# Fitting a Helical Minibinder to the ATP Synthase Epsilon Chain

The target is the epsilon chain of a Chloroflexota ATP synthase, part of the enzyme's rotary stalk. Its site poses a mixed chemical problem: strands present a greasy surface of valine, leucine and phenylalanine, while acidic residues lie close by. A binder has to cover the first without neglecting the second.

Target sequence: MSFTLEIVTPERLTWSGEATALVLPTVDGEVGILPKHEPYVTVLGLGEGRITTKDGGVELLAIIGGFVQVRPDRVLVLAESADLAADLDLTAIEKAKAEAEQALAQVDQADPGAVATARAAMARALLHLNVAERRRRRG

The starting binder is an 83-residue helical protein. Its helices 3 and 4 supply nearly all the contacts, and its C-terminal tail adds one more.

Starting binder sequence: DDDILEELDKVDISAEEKKELTALLKKLKSAQENGDPEEFEEAKKEFRELAIEIFAQLDDLEQKFALVRFRKKVKKSFPGLFQ

The two are predicted to dock like this:
Amino acid sequence: MSFTLEIVTPERLTWSGEATALVLPTVDGEVGILPKHEPYVTVLGLGEGRITTKDGGVELLAIIGGFVQVRPDRVLVLAESADLAADLDLTAIEKAKAEAEQALAQVDQADPGAVATARAAMARALLHLNVAERRRRRG
Amino acid sequence: DDDILEELDKVDISAEEKKELTALLKKLKSAQENGDPEEFEEAKKEFRELAIEIFAQLDDLEQKFALVRFRKKVKKSFPGLFQ
Repeated sequence: MSFTLEIVTPERLTWSGEATALVLPTVDGEVGILPKHEPYVTVLGLGEGRITTKDGGVELLAIIGGFVQVRPDRVLVLAESADLAADLDLTAIEKAKAEAEQALAQVDQADPGAVATARAAMARALLHLNVAERRRRRG
Repeated sequence: DDDILEELDKVDISAEEKKELTALLKKLKSAQENGDPEEFEEAKKEFRELAIEIFAQLDDLEQKFALVRFRKKVKKSFPGLFQ
């Protein structure tokens, strides 16, 4: 009892294989997908994804936007960004967080685009840290 | 703004769908400029629903990627849109 899962971004294939469960952040909340799920398409939010692989392993990932398309025999996740927890570099993430903090502290509050860009960078860094921390605690 | 329309032109959808998406982008811009959160949330919901419909109807993976790139460009212009 499994389904084929592909997680891709415009730049690369992030994960491909057989899964028995998938949990994704969507705009309406967290969604769990099991084999033989009815057809379903929605928009992904910003949050942790979790894959239960056919061999019983768990893969955690950071997902930032995109779409999921569910079919009975396969699931396609097209994410704007998707990073496996195992591939995350804590030193690089902490550096990115510090840079985002500096950008927020320096941003011109009268420039809504610059404020939003700085906030988005912070949100990405915090998500990556959270996903990386959960992997260490589970591992 | 010009980058958003260039990305939209790359998505193989009907002229009517492109016109509808363009109209929603104008609503989002107007609501943002007016500081009208109710209008912005309404346009955001409509935009999301249309994007889901388009994504579901696109069969070609490269076309699905084009839609994702388009949404990413829109997200940069309207930062609260896809939280």

Every structure and every binding outcome described here was computed, not measured. Each variant was compared with the template, the best design so far, and replaced it only if its predicted binding was better.

## Leu61Tyr, Leu67Ser and Arg71Ser

These three mutations fell on helix 4 of the binder. Leu61 packed on target Leu78, and Leu67 on target Phe67. Arg71 lay against Val43 and Phe67 and formed a salt bridge with Glu80.

Here is the call for the triple change: predicted binding was sharply down. The model could not settle on a binding pose, so there are no new contacts to read. Serine is too short and uncharged to replace either leucine's greasy bulk or arginine's charge, which may be part of the reason.

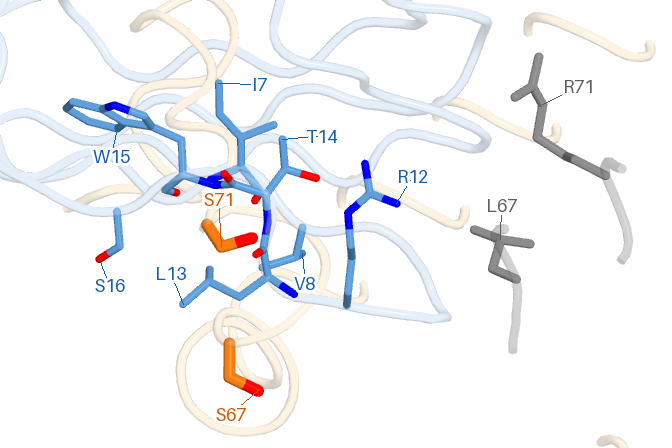
Arg71Ser and Leu67Ser laid onto the earlier design's pose, with the old side chains gray, the new ones orange and target residues, including Val8, Arg12 and Leu13, blue. Dashes in these pictures mark polar contacts in a single prediction; the discussion ignores those that don't recur across predictions.

## Ala51Leu, Phe55Asn and Leu61Arg

Ala51 and Phe55 sit on helix 3. Ala51 touched target Phe67, while Phe55 reached Val41, Phe67 and Leu78. Leu61, on helix 4, also covered Leu78.

The combined change was predicted to hurt binding. Leu51 still met Phe67, but Asn55 lost Leu78, and Arg61 turned to a salt bridge with target Glu6. Arg71 gained contacts around Leu44, Gly65 and Gly66. Putting polar groups where greasy ones had covered Leu78 probably cost more than these gains returned.

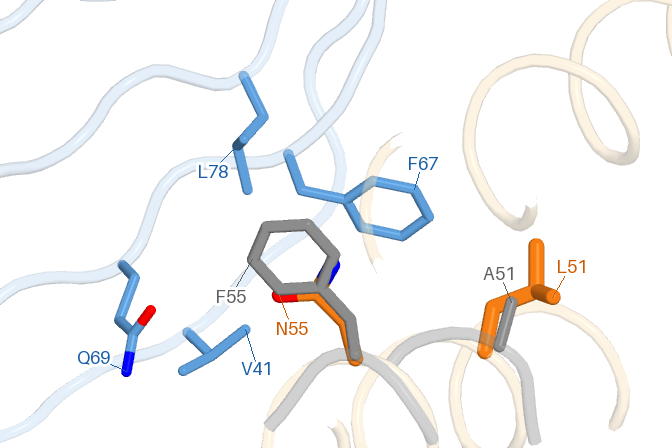
Phe55Asn and Ala51Leu beside target Val41, Phe67, Gln69 and Leu78.

## Arg48Phe and Phe55Val

On helix 3, Arg48 packed on target Val27 and Val43 and paired with Asp28. Phe55 held its contacts with Val41, Phe67 and Leu78.

This variant was annotated as affinity-lowering by the prediction. Phe48 kept both valines but could not pair with Asp28, and Val55 kept only Phe67. Shrinking the aromatic side chain at position 55 may have contributed, but the pair does not separate the two mutations.

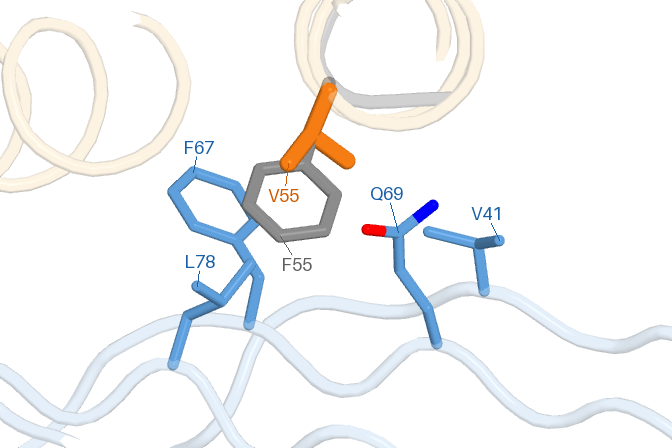
Phe55Val beside target Val41, Phe67, Gln69 and Leu78.

## Arg69Tyr and Arg71Asp

Both mutations were on helix 4. Arg69 only grazed target Pro10, whereas Arg71 packed on Val43 and Phe67 and paired with Glu80.

The call here: predicted binding was far down. Tyr69 packed on Pro10, but Asp71 placed a negative charge near the negative Glu80. The binder also shifted in its modelled pose, and Arg48 lost its salt bridge with Asp28. Charge repulsion at position 71 is a likely reason.

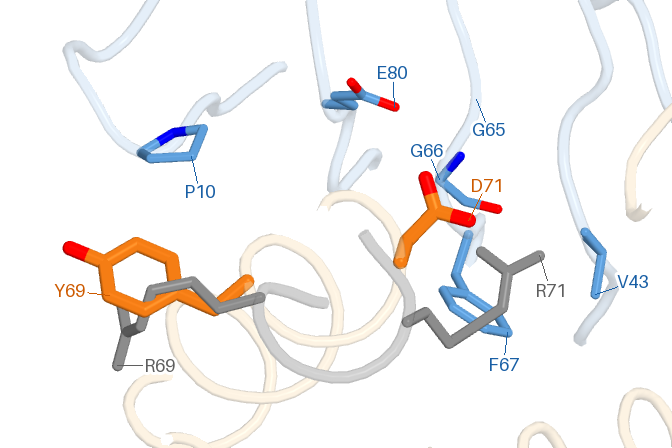
Arg71Asp and Arg69Tyr near target Pro10, Val43, Phe67 and Glu80.

## Phe55Leu and Leu67Asn

Phe55 packed on target Val41, Phe67 and Leu78 from helix 3, and Leu67 met Phe67 from helix 4.

Together, the changes were predicted to hurt binding badly. No dependable pose emerged. Leucine is greasy but lacks phenylalanine's aromatic ring, and asparagine is polar where leucine had faced an aromatic residue, so either mutation may have weakened the grip on Phe67.

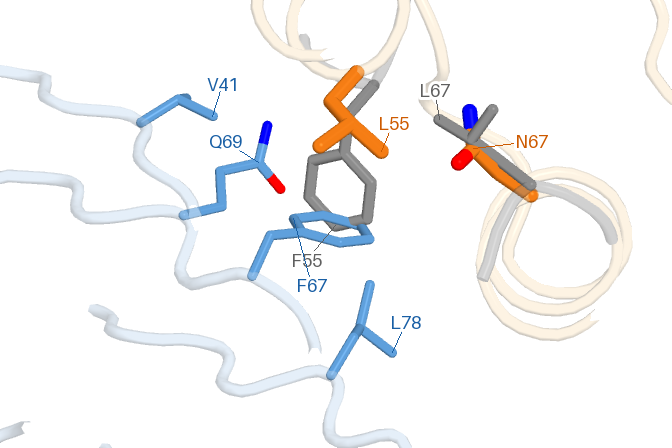
Phe55Leu and Leu67Asn beside target Val41, Phe67, Gln69 and Leu78.

## Ala56Leu and Phe65Arg

Ala56, on helix 3, packed on target Val41. Phe65, on helix 4, covered Val8, Thr9, Pro10 and Leu78.

This variant was annotated as affinity-enhancing by the prediction, and both mutations entered the template. Leu56 stayed on Val41. Arg65 kept Pro10 and Leu78 and hydrogen-bonded to the backbone of Thr9. The gain came even though Arg48 lost its salt bridge with Asp28. Arginine's mix of length and polarity may suit this edge, but the pair was never split.

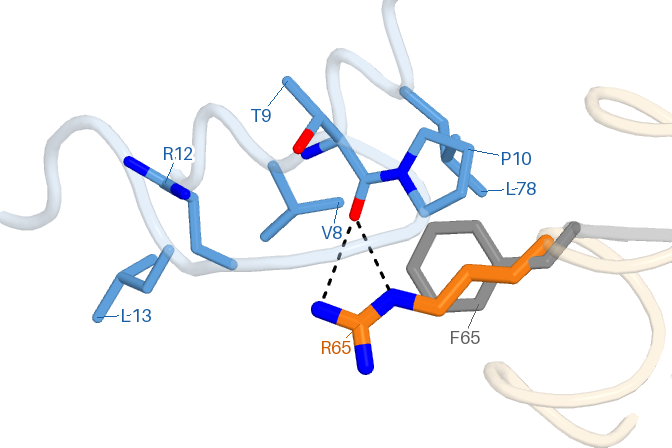
Phe65Arg near target Val8, Thr9, Pro10, Arg12 and Leu78.

## Ala51Phe and Phe55Leu

In the template, Ala51 still touched target Phe67, and Phe55 packed on Phe67, Gln69 and Leu78.

Here is the call: predicted binding was strongly down. The modelled complex was too uncertain to yield contacts. A bulky ring at position 51 may crowd the helix against the target, though the loss of the ring at position 55 could matter as much.

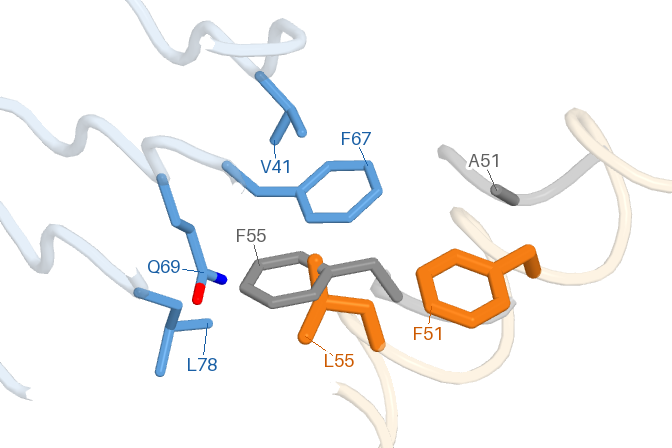
Phe55Leu and Ala51Phe beside target Val41, Phe67, Gln69 and Leu78.

## Ala51Lys and Arg65Lys

Ala51 touched target Phe67. Arg65 packed on Pro10 and Leu78 and hydrogen-bonded to the backbone of Thr9.

The double change was predicted to hurt binding. Lys51 remained on Phe67, and Lys65 kept its packing but lost the hydrogen bond. Arg71 gained a salt bridge with Glu80, without rescuing the variant. Positive charge alone does not seem to replace what arginine does at position 65, although Lys51 may share the blame.

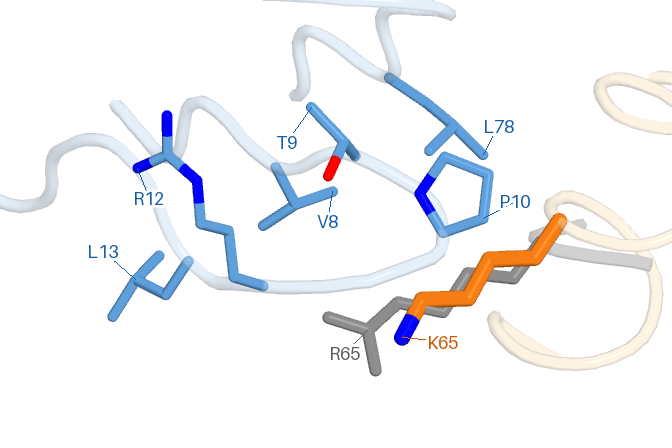
Arg65Lys near target Val8, Thr9, Pro10, Arg12 and Leu78.

## Leu56Ala, Lys64Pro and Arg65Glu

Leu56 packed on target Val41, Lys64 lay only loosely near Gln69, Leu76 and Leu78, and Arg65 held Thr9, Pro10 and Leu78.

The variant was annotated as strongly affinity-lowering by the prediction, with no reliable pose. Proline disrupts helices, and Lys64Pro put one within helix 4; that is a plausible cause, but the reversed charge at position 65 cannot be excluded.

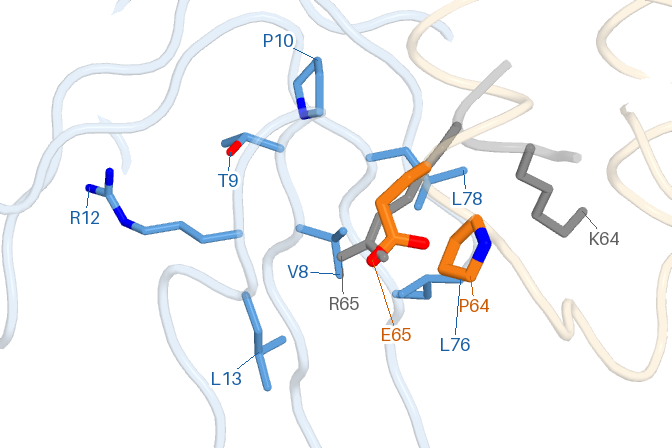
Arg65Glu and Lys64Pro near target Thr9, Pro10, Leu76 and Leu78.

## Arg48Leu and Lys64Met

Arg48 packed on target Val27 and Val43, now without its salt bridge. Lys64 had only light contact with Gln69, Leu76 and Leu78.

The call for this pair: predicted binding was far down. The pose was again unresolved. Both mutations exchanged a positive charge for a greasy side chain, which may have removed useful polarity from the binder's surface.

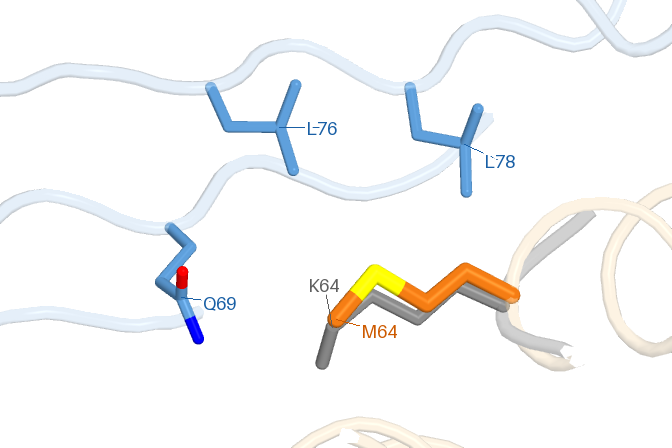
Lys64Met near target Gln69, Leu76 and Leu78.

## Arg48His and Lys75Arg

Arg48 covered target Val27 and Val43, and Lys75, on helix 4, paired with Glu80.

These changes were predicted to be neutral for binding, so the template stayed as it was. His48 kept both valines. Arg75 kept the salt bridge and added packing on Ile64, but it also came close to Arg124, which carries the same charge. That mixture of gain and cost is consistent with little net change.

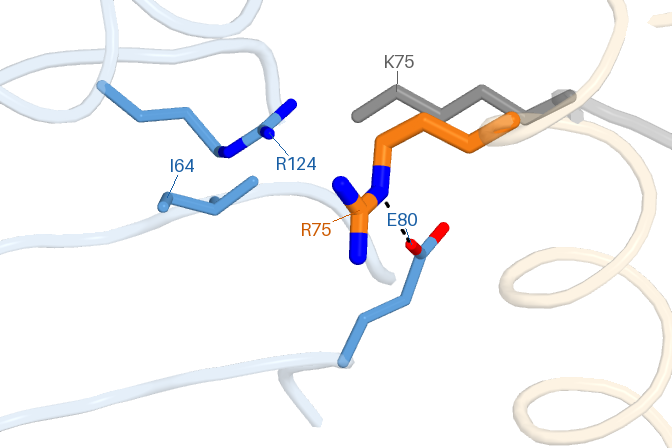
Lys75Arg near target Ile64, Glu80 and Arg124.

## Ser14Thr and Ala51Gly

Ser14, in a binder loop, had no steady contact with the target. Ala51 packed on target Phe67.

This variant was annotated as affinity-enhancing by the prediction, and both mutations were carried forward. Thr14 still made no steady contact, and Gly51 only brushed Phe67, but neighboring Ile52 now packed there. The smaller residue may have made room for that contact, though the model does not settle which mutation helped.

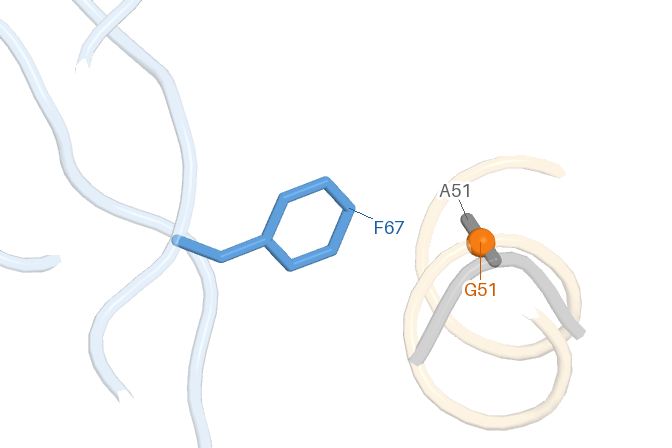
Ala51Gly beside target Phe67.

## Glu33Asn, Val68Thr and Gly80Ile

Glu33, on helix 2, and Gly80, in the C-terminal loop, made no steady target contact. Val68, on helix 4, packed on target Pro10, Phe67, Leu78 and Glu80.

Here is the call: predicted binding was up, and all three mutations joined the template. Thr68 gave up Phe67 but kept its other contacts. Ile80 packed on Pro112 and Gly113, while Pro79 and Gln83 gained contacts with Gly113 and Ala116. The extra greasy contact from the tail is a reasonable explanation, but the three mutations were not tested apart.

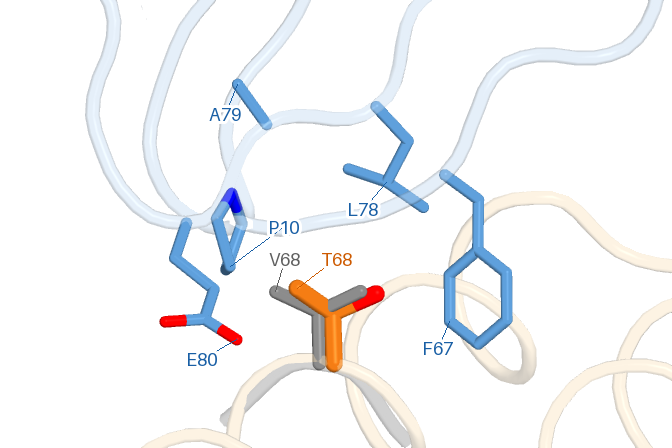
Val68Thr near target Pro10, Phe67, Leu78 and Glu80.

## Leu61Trp and Leu67Ile

Leu61 lay lightly against target Val8, Leu76 and Leu78, while Leu67 packed on Phe67.

The pair was predicted to hurt binding greatly. Trp61 packed more fully on its three neighbors, but Ile67 lost steady contact with Phe67, and Arg65 lost its hydrogen bonds to the backbone of Thr9 and Arg12. The added bulk at position 61 may have come at the expense of those contacts.

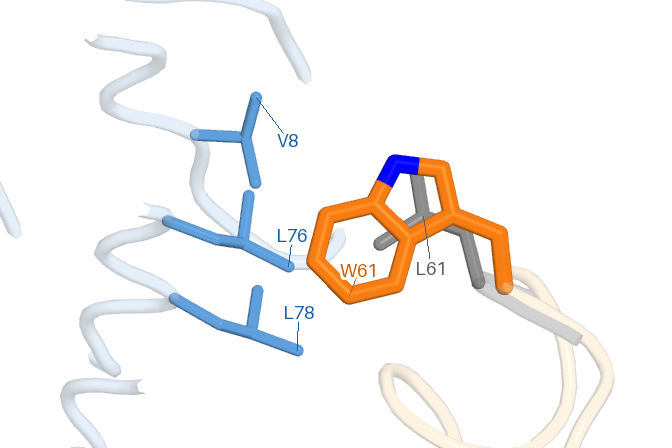
Leu61Trp beside target Val8, Leu76 and Leu78.

## Arg48Tyr and Lys75Met

Arg48 packed on target Val27 and Val43, and Lys75 held its salt bridge with Glu80.

The variant was annotated as strongly affinity-lowering by the prediction. Tyr48 kept both valines, but Met75, which has no charge, only grazed Glu80. The lost salt bridge is the simplest explanation, though Tyr48 may also have contributed.

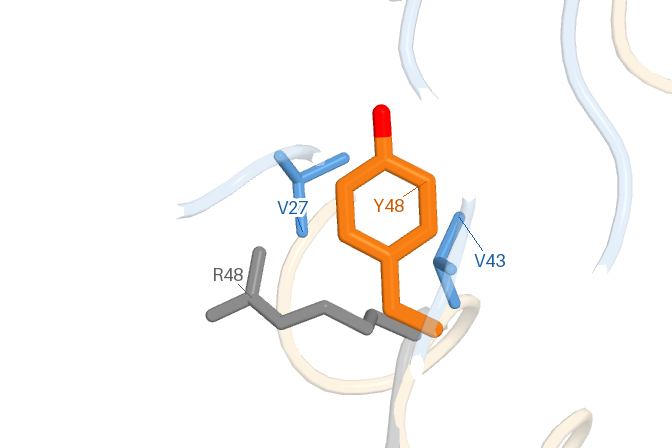
Arg48Tyr beside target Val27 and Val43.

## Thr68Ser and Gln83Ser

Thr68 packed on target Pro10, Leu78 and Glu80. Gln83, in the tail, packed on Ala116.

The call for these two: predicted binding was far down. Ser68 kept only Leu78, Ser83 made no steady contact, and the modelled pose shifted. Both new side chains are smaller, so lost reach is a likely factor.

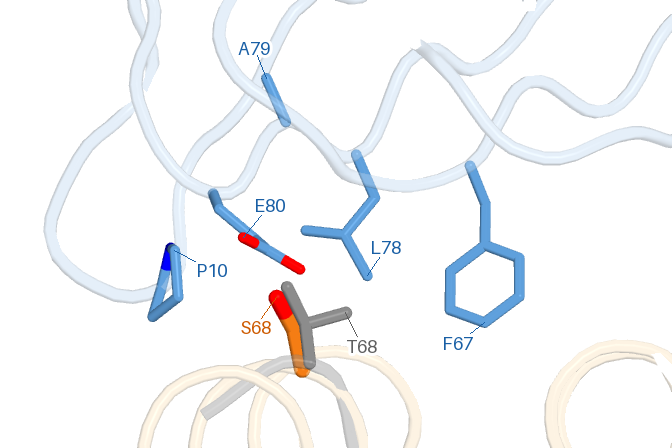
Thr68Ser near target Pro10, Phe67, Leu78 and Glu80.

## Leu67Ile and Arg69Leu

Leu67 packed on target Phe67, and Arg69 on Pro10.

This pair was predicted to hurt binding severely, and its pose could not be trusted. Arg69Leu removed a positive charge, while Leu67Ile changed only the shape of a greasy side chain; the model does not show which mattered more.

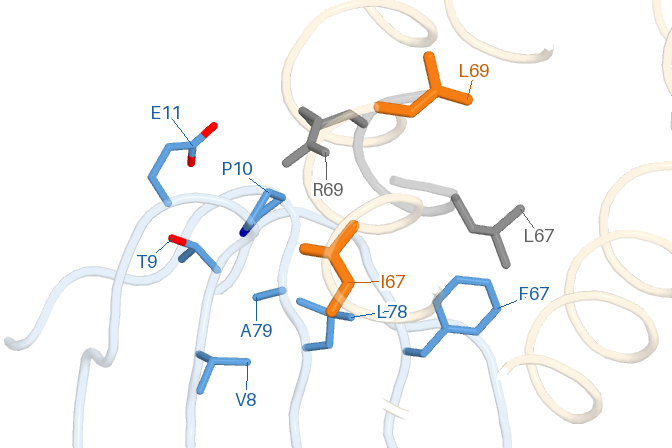
Leu67Ile and Arg69Leu laid onto the earlier design's pose, near target Pro10, Phe67 and Leu78.

## The final design

The best design overall was the template formed with Glu33Asn, Val68Thr and Gly80Ile, which also carried Ser14Thr, Ala51Gly, Ala56Leu and Phe65Arg. Its predicted binding was far better than that of the starting binder.

Final binder sequence: DDDILEELDKVDITAEEKKELTALLKKLKSAQNNGDPEEFEEAKKEFRELGIEIFLQLDDLEQKRALTRFRKKVKKSFPILFQ

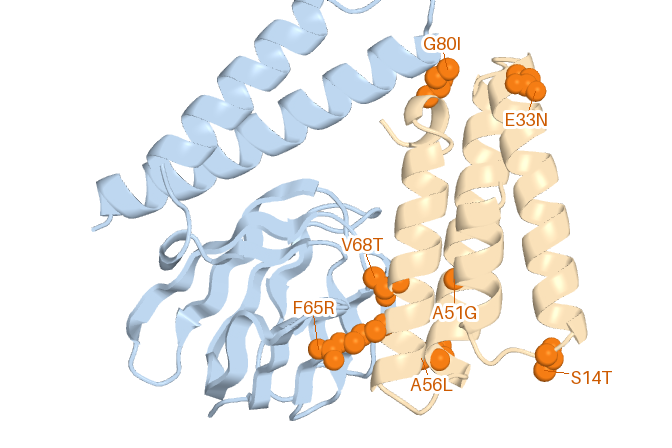
The whole final complex, with the target pale blue, the binder pale orange and the side chains that differ from the start shown as orange spheres.

## What this target wants from a binder

The predictions favor a greasy center, with Phe55 and Leu67 on target Phe67 and Leu56 on Val41. Every replacement tried at positions 55 and 67 came in a losing variant, even the greasy ones, though always with other mutations. Position 51, beside them, appears to favor a small residue: leucine, phenylalanine and lysine all appeared in losing variants, and glycine in a winning one.

Around that center, the predictions favor polar and charged side chains with reach. Arg65 suits the edge near Thr9 and Pro10, and neither lysine nor glutamate matched it in the combinations tried. A positive charge at position 75 suits Glu80, and a negative one at position 71 is best avoided. Position 48 tolerated histidine, but phenylalanine, leucine and tyrosine all appeared in losing variants. Thr68 looks preferable to serine, with the same doubt about paired mutations.

Finally, the tail is worth using: Ile80 and Gln83 extend the modelled contact to Pro112, Gly113 and Ala116. The predictions advise against cutting Gln83 back to a smaller side chain, and against adding bulk at positions 51 or 61 simply to gain more packing.